Redesigning a minibinder for a Paramecium dynein light chain

The target was a dynein light chain from Paramecium: MADPAQQINIKLCDMSSDLLKDAQYIILENLKKHSHERDIAYYIKRELDKRHTGPWHCVVGKNFGIFVTHEEGYYLQAIKGQITIVVWK

The starting binder was a 90-residue miniprotein: RRRRVTYPFIVPNRLDAADADEADRYSTFGIAFDNLRGRGEHLSIVVDKRTGEVMVDRDDFVVDVEVSVDPDTGDLFLRVVVEEEEEEEQ

A model of the two together, with the target as the first chain:
């Protein structure tokens, strides 16, 4: 079965391969489980904090741009459908 | 005394007014972060791009959202501000 993980469009990435794979999994899992952007953002951030050194930040929404300062190696901007997800620390 | 912790600016996508029908009038986002006590917080923001009005739905009283406008572009800048309570004073 084709997996939906290959439908995430990576717009900007400053992450190691291992971190990127895990972040994509976490993002997809929480997009399926939750419908409200604040809940999606919350659980993505919490999973990242649990599995990687935090604190992480997450924004989930539509029709926005973002300007953030991040640690080198810890930034991802991804799109699934019309939803943009940004995680960083 | 008080300390403010600010998070990065978020700029709603700038859509021309001619492109902003009902479907594109609002920017919506959920933001998750740690407050100064190390506890996870989240909030929801809705921006009416036609009026510049910002609506914030939050669970924590120590979190606020500051809104400012870039005088050159008209873009809105949003900052999530977390205030650490520091009584005393003097």
């Amino acid at each position: 079965m084709a997996d939906p993980a290959q439908q995430i469009n990576i717009k900007l990435c400053d992450m190691s391969s291992d971190l990127l794979k895990d972040a994509q999994y976490i993002i997809l899992e929480n997009l399926k489980k939750h419908s409200h952007e604040r809940d999606i953002a919350y659980y993505i951030k919490r999973e990242l904090d649990k599995r990687h050194t935090g604190p992480w930040h997450c924004v989930v929404g539509k029709n926005f741009g973002i300007f953030v300062t991040h640690e080198e190696g810890y930034y991802l901007q991804a799109i699934k459908g019309q939803i943009t997800i940004v995680v960083w620390k | 005394r008080r300390r403010r912790v600010t998070y990065p600016f978020i700029v709603p996508n700038r859509l021309d007014a001619a492109d902003a029908d009902e479907a594109d009038r609002y920017s919506t986002f959920g933001i998750a972060f740690d407050n100064l006590r190390g506890r996870g917080e989240h909030l929801s923001i809705v921006v009416d791009k036609r009026t510049g009005e910002v609506m914030v739905d939050r669970d924590d009283f120590v979190v606020d959202v500051e809104v400012s406008v870039d005088p050159d572009t008209g873009d809105l800048f949003l900052r999530v501000v977390v205030e650490e309570e520091e009584e005393e004073e003097q």

The site comprised a run of target strand and loop residues from His57 to Val68, flanked by a helix bearing Glu37, Arg38, Tyr42 and Lys45. The binder's second strand paired with the backbone of the target's Cys58, Val60 and Lys62, with its first strand on one side and its third facing the helix. All structures and binding outcomes here were predicted by computation, and none was assayed. Every swap was in the binder.

1. Swapping glycine 30 to asparagine greatly improved predicted binding. In the second strand, glycine had offered only backbone pairing with the target's Val60. Asparagine kept that, packed against the target's Glu37 and Arg38, and hydrogen-bonded to Glu37 and the Val60 backbone. Its short amide probably suited a polar space that glycine had left empty. This became the running best.

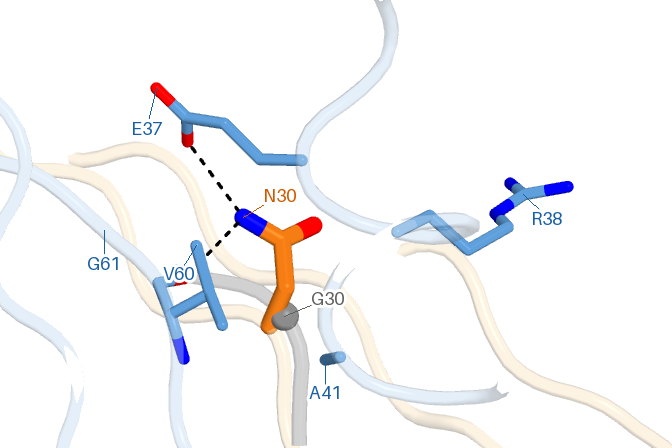
Glycine 30 to asparagine near the target's Glu37, Arg38 and Val60, with the old residue gray, the new one orange and the target blue. Only one of the repeated predictions is pictured each time, with dashes for its possible hydrogen bonds; the text follows the consensus of the predictions, so the two can differ.

2. With histidine 42 changed to valine, predicted binding was essentially unchanged. This third-strand position gave up a hydrogen bond to the target's Arg38 but now packed against both Arg38 and Tyr42, perhaps an even trade. The swap was not kept.

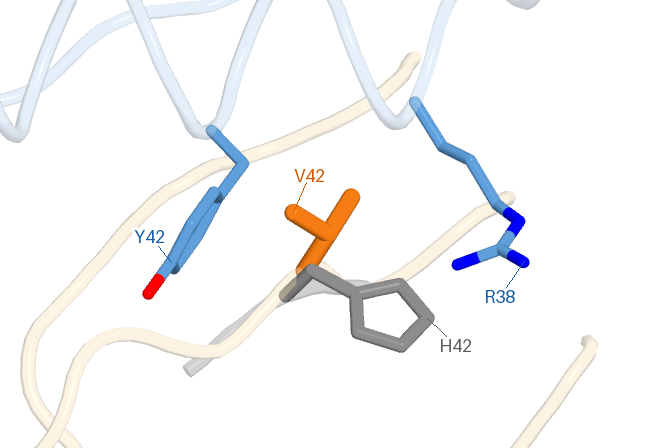
Histidine 42 to valine beside the target's Arg38 and Tyr42.

3. Glycine 40 to proline was computed to be unfavorable. Proline reached the target's Tyr42 where glycine had made no steady contact, but the binder's His42 lost its hydrogen bond to the target's Arg38. The rigid ring may have shifted the third strand, and the running best stood.

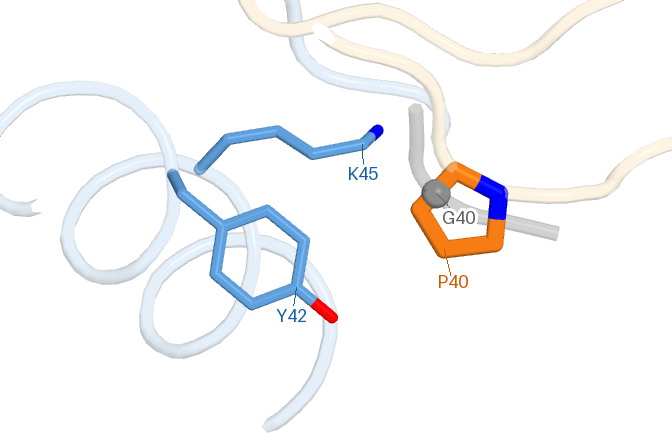
Glycine 40 to proline, with the target's Tyr42 and Lys45.

4. Arginine 14 to leucine, phenylalanine 29 to isoleucine, glycine 40 to proline and lysine 49 to arginine together improved predicted binding. The binder's Ile29 preserved packing on the target's Phe64, while loop residue 14 stayed clear of the interface. Pro40 lay against the target's Tyr42 and Arg46, and Arg49 reached from a loop to the target's Asn63. Since proline alone had been unfavorable, the other swaps presumably offset or accommodated it, though none could be singled out. All four entered the running best.

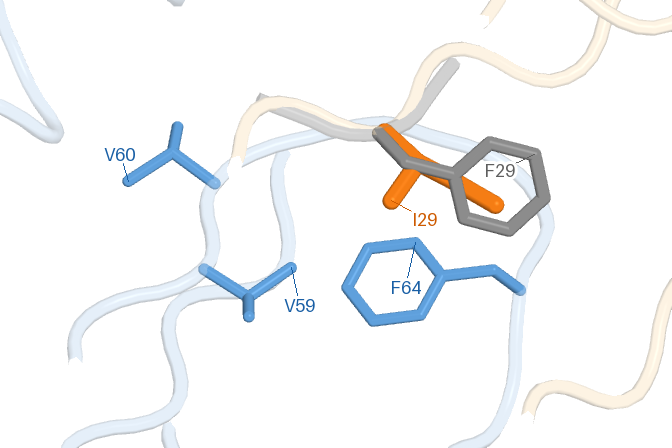
Phenylalanine 29 to isoleucine, with the target's Val59, Val60 and Phe64.

5. The next design combined tyrosine 7 to arginine, phenylalanine 33 to methionine, aspartate 34 to asparagine and aspartate 57 to proline, and was expected to be a much weaker binder. In the first strand, Tyr7 had packed on the target's His57 and Trp88 and hydrogen-bonded to His57; arginine did neither. Asn34 replaced a salt bridge to the target's Lys45 with a hydrogen bond, while positions 33 and 57 had little contact to lose. The missing ring and charge pair were plausible causes, and the design was discarded.

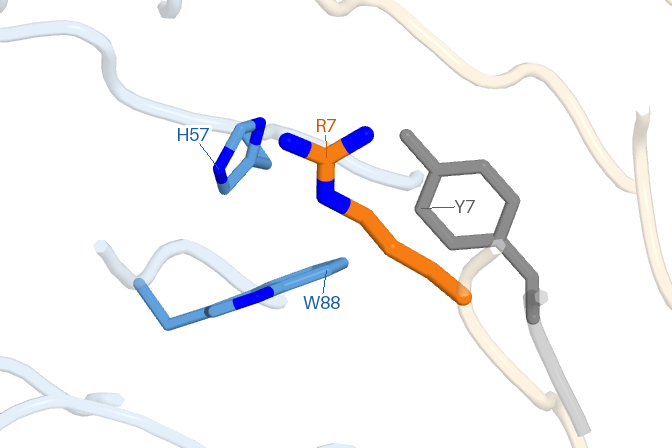
Tyrosine 7 to arginine, with the target's His57 and Trp88.

6. Proline 12 to glutamate, threonine 28 to proline, proline 40 to serine and histidine 42 to valine left predicted binding about level. Proline, with neither a hydroxyl nor a backbone NH, lost Thr28's hydrogen bonds to the target's Glu37 and Lys62. In possible compensation, Glu12 paired with the backbone of the target's Asn63, and Ser40 and Val42 extended the packing along the target helix. None was carried forward.

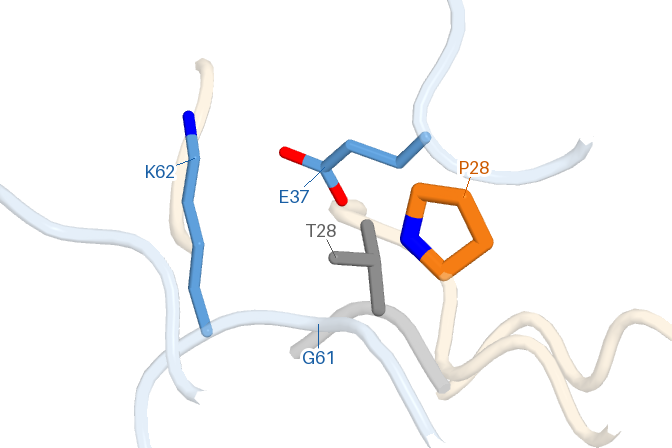
Threonine 28 to proline near the target's Glu37, Gly61 and Lys62.

7. Predicted binding was reduced by swapping isoleucine 29 to leucine. Leucine still packed on the target's Phe64 and also reached Val59, so the contacts did not explain the loss. Isoleucine, whose beta-branching may suit a strand better, stayed.

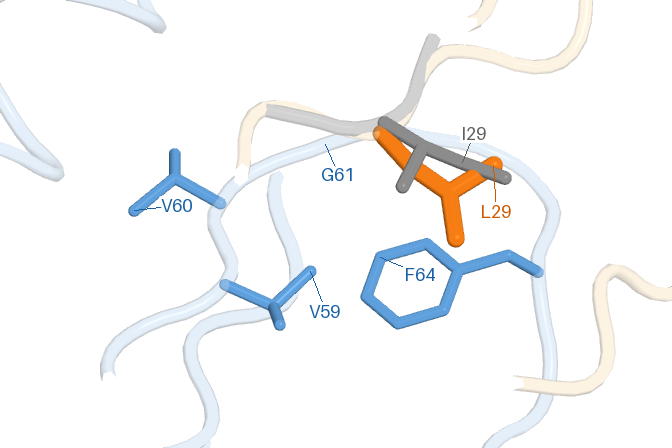
Isoleucine 29 to leucine beside the target's Val59 and Phe64.

8. Phenylalanine 33 to tryptophan made no real difference to predicted binding. Both second-strand rings only grazed the target's Lys45, Trp56 and His57, so the extra bulk apparently found nothing to fill. Phenylalanine was retained.

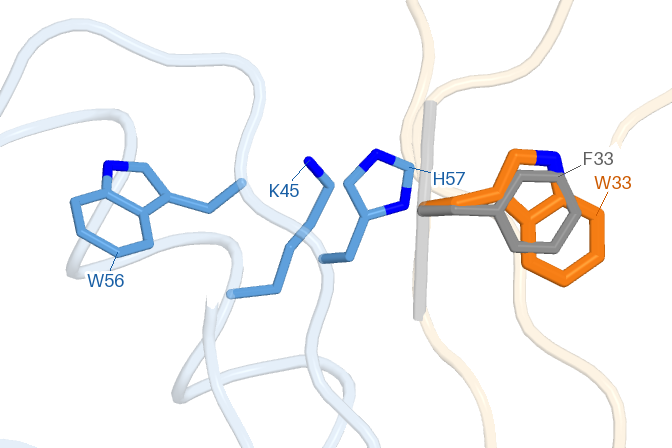
Phenylalanine 33 to tryptophan, with the target's Lys45, Trp56 and His57.

9. Isoleucine 10 to asparagine, threonine 28 to proline, isoleucine 29 to phenylalanine and leucine 43 to valine were together computed to be strongly unfavorable. The binder's Asn10 lost isoleucine's packing on the target's Phe67. Pro28 kept backbone pairing with the target's Lys62 but not the bond to Glu37, and the binder's Asn30 lost its side-chain hydrogen bonds too. Phe29 added contact with the target's Val59, and position 43 stayed out of reach. Proline 28 had been tolerated in design 6, so the wider loss of polar contacts may have mattered more. The set was dropped.

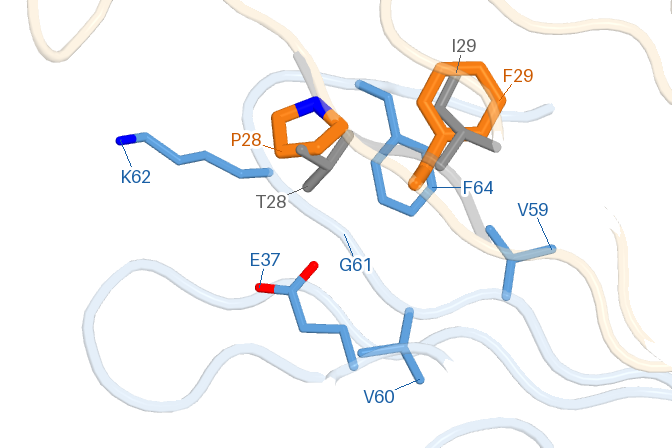
Threonine 28 to proline and isoleucine 29 to phenylalanine, with the target's Glu37, Val59, Lys62 and Phe64.

10. Swapping proline 8 to leucine left predicted binding much as it was. Leucine kept the first strand's backbone pairing with the target's Phe67 and added packing on that residue, to no evident benefit. Proline remained.

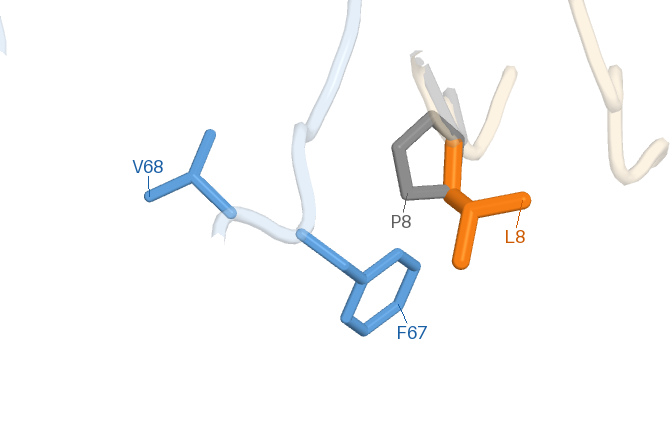
Proline 8 to leucine beside the target's Phe67 and Val68.

11. A design with proline 8 to arginine, phenylalanine 9 to leucine, serine 27 to aspartate and isoleucine 31 to leucine was expected to be a weaker binder. Phe9 had spanned the target's Val59, Phe64 and Ile66, whereas leucine reached only Ile66. Asp27 still hydrogen-bonded to the target's Asn63, but the binder's Tyr26 and Thr28 lost hydrogen bonds on either side. Arg8 and Leu31 preserved their predecessors' contacts. Thinner hydrophobic packing and a loosened second strand could both have contributed, and nothing was kept.

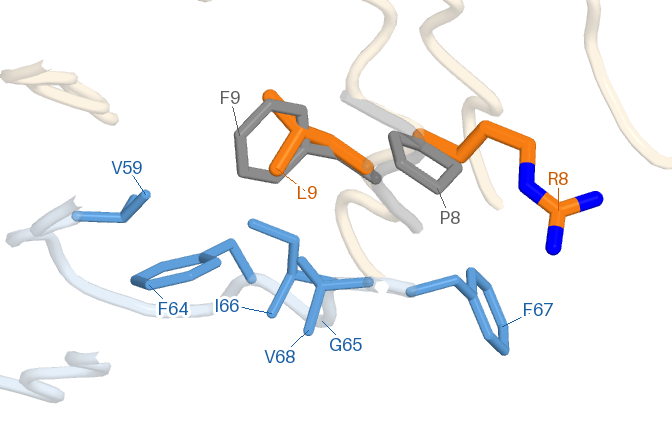
Phenylalanine 9 to leucine and proline 8 to arginine, with the target's Val59, Phe64, Ile66 and Phe67.

12. Tyrosine 26 to valine was neutral for predicted binding. This second-strand residue bonded to the target's Asn63 through its backbone, which valine could do equally well. The running best was unaltered.

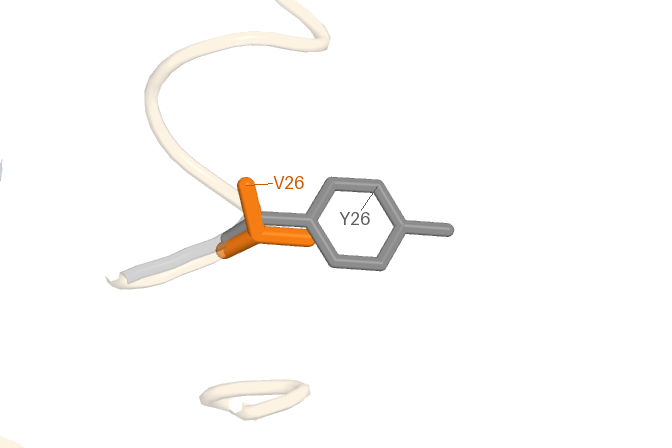
Tyrosine 26 to valine, with no target residue near enough to be drawn.

13. Isoleucine 10 to alanine, serine 27 to aspartate, proline 40 to leucine and aspartate 57 to glutamate sharply reduced predicted binding. Ala10 kept backbone pairing with the target's Gly65 but was too small to pack on it or on Phe67. With Asp27 present, the binder's Tyr26 again lost its bond to the target's Asn63. Leu40 exchanged the target's Arg46 for Lys45, and Glu57 made no steady contact. As in design 9, a large loss accompanied replacement of Ile10, though neither design isolated it. These swaps were set aside.

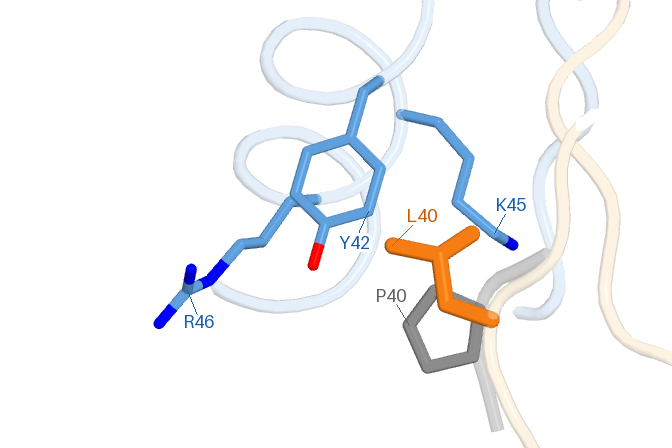
Proline 40 to leucine, with the target's Tyr42, Lys45 and Arg46.

14. Together, phenylalanine 9 to leucine, aspartate 24 to glutamine, alanine 32 to glutamine and phenylalanine 33 to valine were computed to be highly unfavorable. Leu9 again lost the target's Val59 and Phe64. Ala32 had sat against the target's Ala41 and Lys45, and the longer glutamine, which also reached Tyr42, may have crowded that space. Val33 packed on the target's His57, but the binder's Tyr7 lost its hydrogen bond there; loop residue 24 stayed peripheral. The running best held.

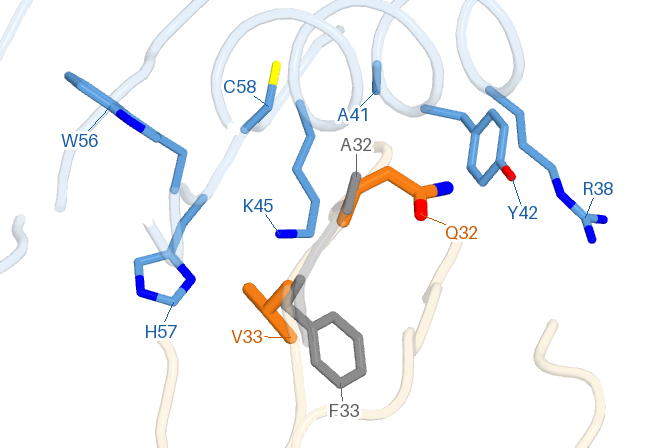
Alanine 32 to glutamine and phenylalanine 33 to valine, with the target's Ala41, Tyr42, Lys45 and His57.

15. Phenylalanine 9 to tyrosine reduced predicted binding. The ring still met the target's Val59, Phe64 and Ile66, but the added hydroxyl gained no hydrogen bond and was probably costly in such nonpolar surroundings. The binder's Pro40 also slipped off the target's Tyr42. Phenylalanine stayed.

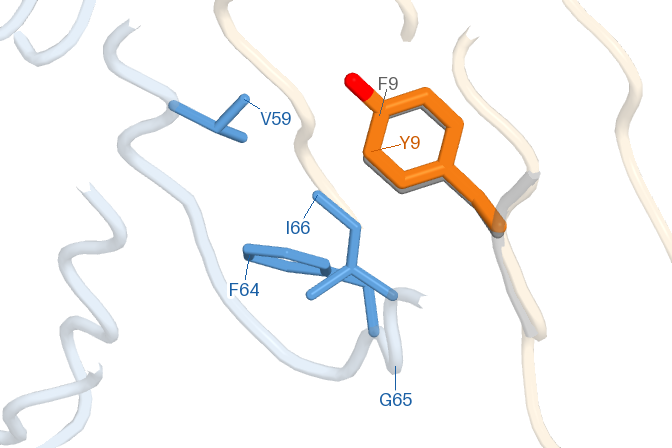
Phenylalanine 9 to tyrosine among the target's Val59, Phe64 and Ile66.

16. Aspartate 24 to isoleucine, phenylalanine 33 to histidine, serine 44 to methionine and aspartate 57 to tyrosine gave a design expected to bind more weakly. All four positions had only brushed the target, leaving no clear explanation. Met44 and Tyr57 lost touch with the target's Arg38, and removing an acid near that arginine may have hurt. The binder's Asp34 and Pro40 also lost some packing, and the design was not kept.

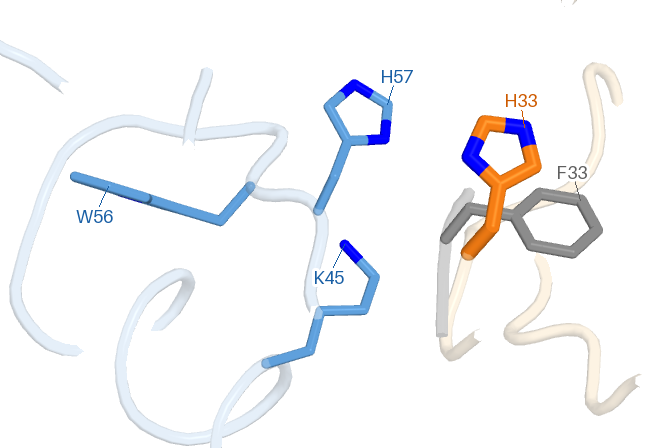
Phenylalanine 33 to histidine, with the target's Lys45, Trp56 and His57.

17. With alanine 23 to aspartate, serine 27 to alanine, threonine 28 to serine and histidine 42 to valine, predicted binding was improved. Ser28 preserved threonine's hydrogen bonds to the target's Glu37 and Lys62, and Ala27 still packed on the target's Asn63 despite losing a hydrogen bond. Asp23, in a loop, came just within reach of the target's Lys62, perhaps adding some charge attraction. Val42 packed on the target's Arg38 and Tyr42, as it had to neutral effect in design 2. The gain could not be assigned to any one swap, and all four joined the running best.

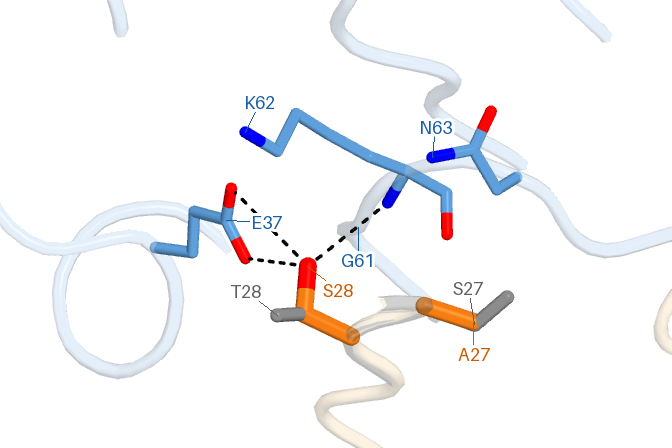
Threonine 28 to serine and serine 27 to alanine, with the target's Glu37, Lys62 and Asn63.

18. Proline 8 to aspartate left predicted binding about the same. Backbone pairing and packing with the target's Phe67 both persisted, although the binder's Phe9 lost contact with the target's Val59. As with leucine, the side chain here seemed to matter little, and proline was kept.

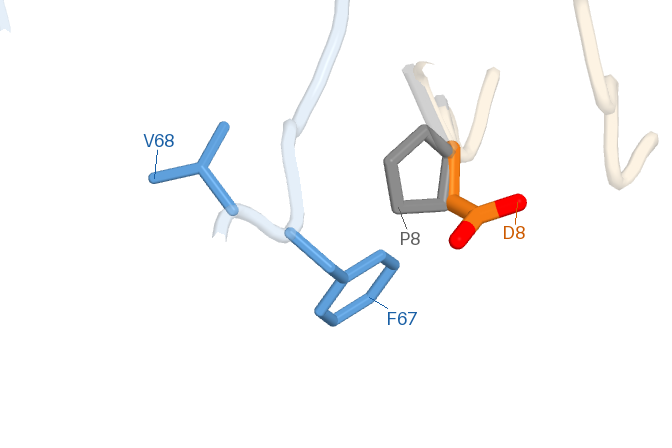
Proline 8 to aspartate beside the target's Phe67 and Val68.

The best overall was design 17, which carried the swaps from designs 1 and 4 and was predicted to bind far better than the start, with a confidently modelled interface: RRRRVTYPFIVPNLLDAADADEDDRYASINIAFDNLRGRPEVLSIVVDRRTGEVMVDRDDFVVDVEVSVDPDTGDLFLRVVVEEEEEEEQ

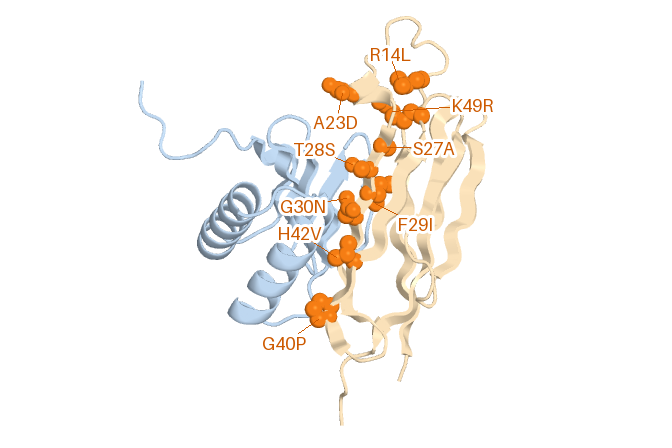
The final complex, with the target pale blue, the binder pale orange and side chains that differ from the start as orange spheres.

The predictions favored a binder whose first two strands paired with the target backbone, at Gly65 and Phe67 and at Cys58, Val60 and Lys62. The clearest side-chain preference was asparagine at binder position 30, bonding to the target's Glu37 and Val60. The target's hydrophobic Val59, Phe64 and Ile66 were best served by the binder's Phe9 and Ile29; tyrosine at 9 and leucine at 29 each reduced predicted binding.

Evidence from combined swaps also favored keeping the binder's aromatic Tyr7 against the target's His57 and Trp88, a substantial hydrophobe at binder position 10, a small residue at 32, and an acid at 34 facing the target's Lys45. The best design placed a small hydroxyl at 28 toward the target's Glu37, and met the target helix with Pro40, Val42, Ser44 and Asp57, the last two bonding to Arg38. Binder positions 8, 26, 33 and 42 tolerated the single swaps tried. Aspartate at 27 appeared only in designs predicted to be weaker, and added contacts alone were a poor guide, since several swaps touched more of the target without improving predicted binding.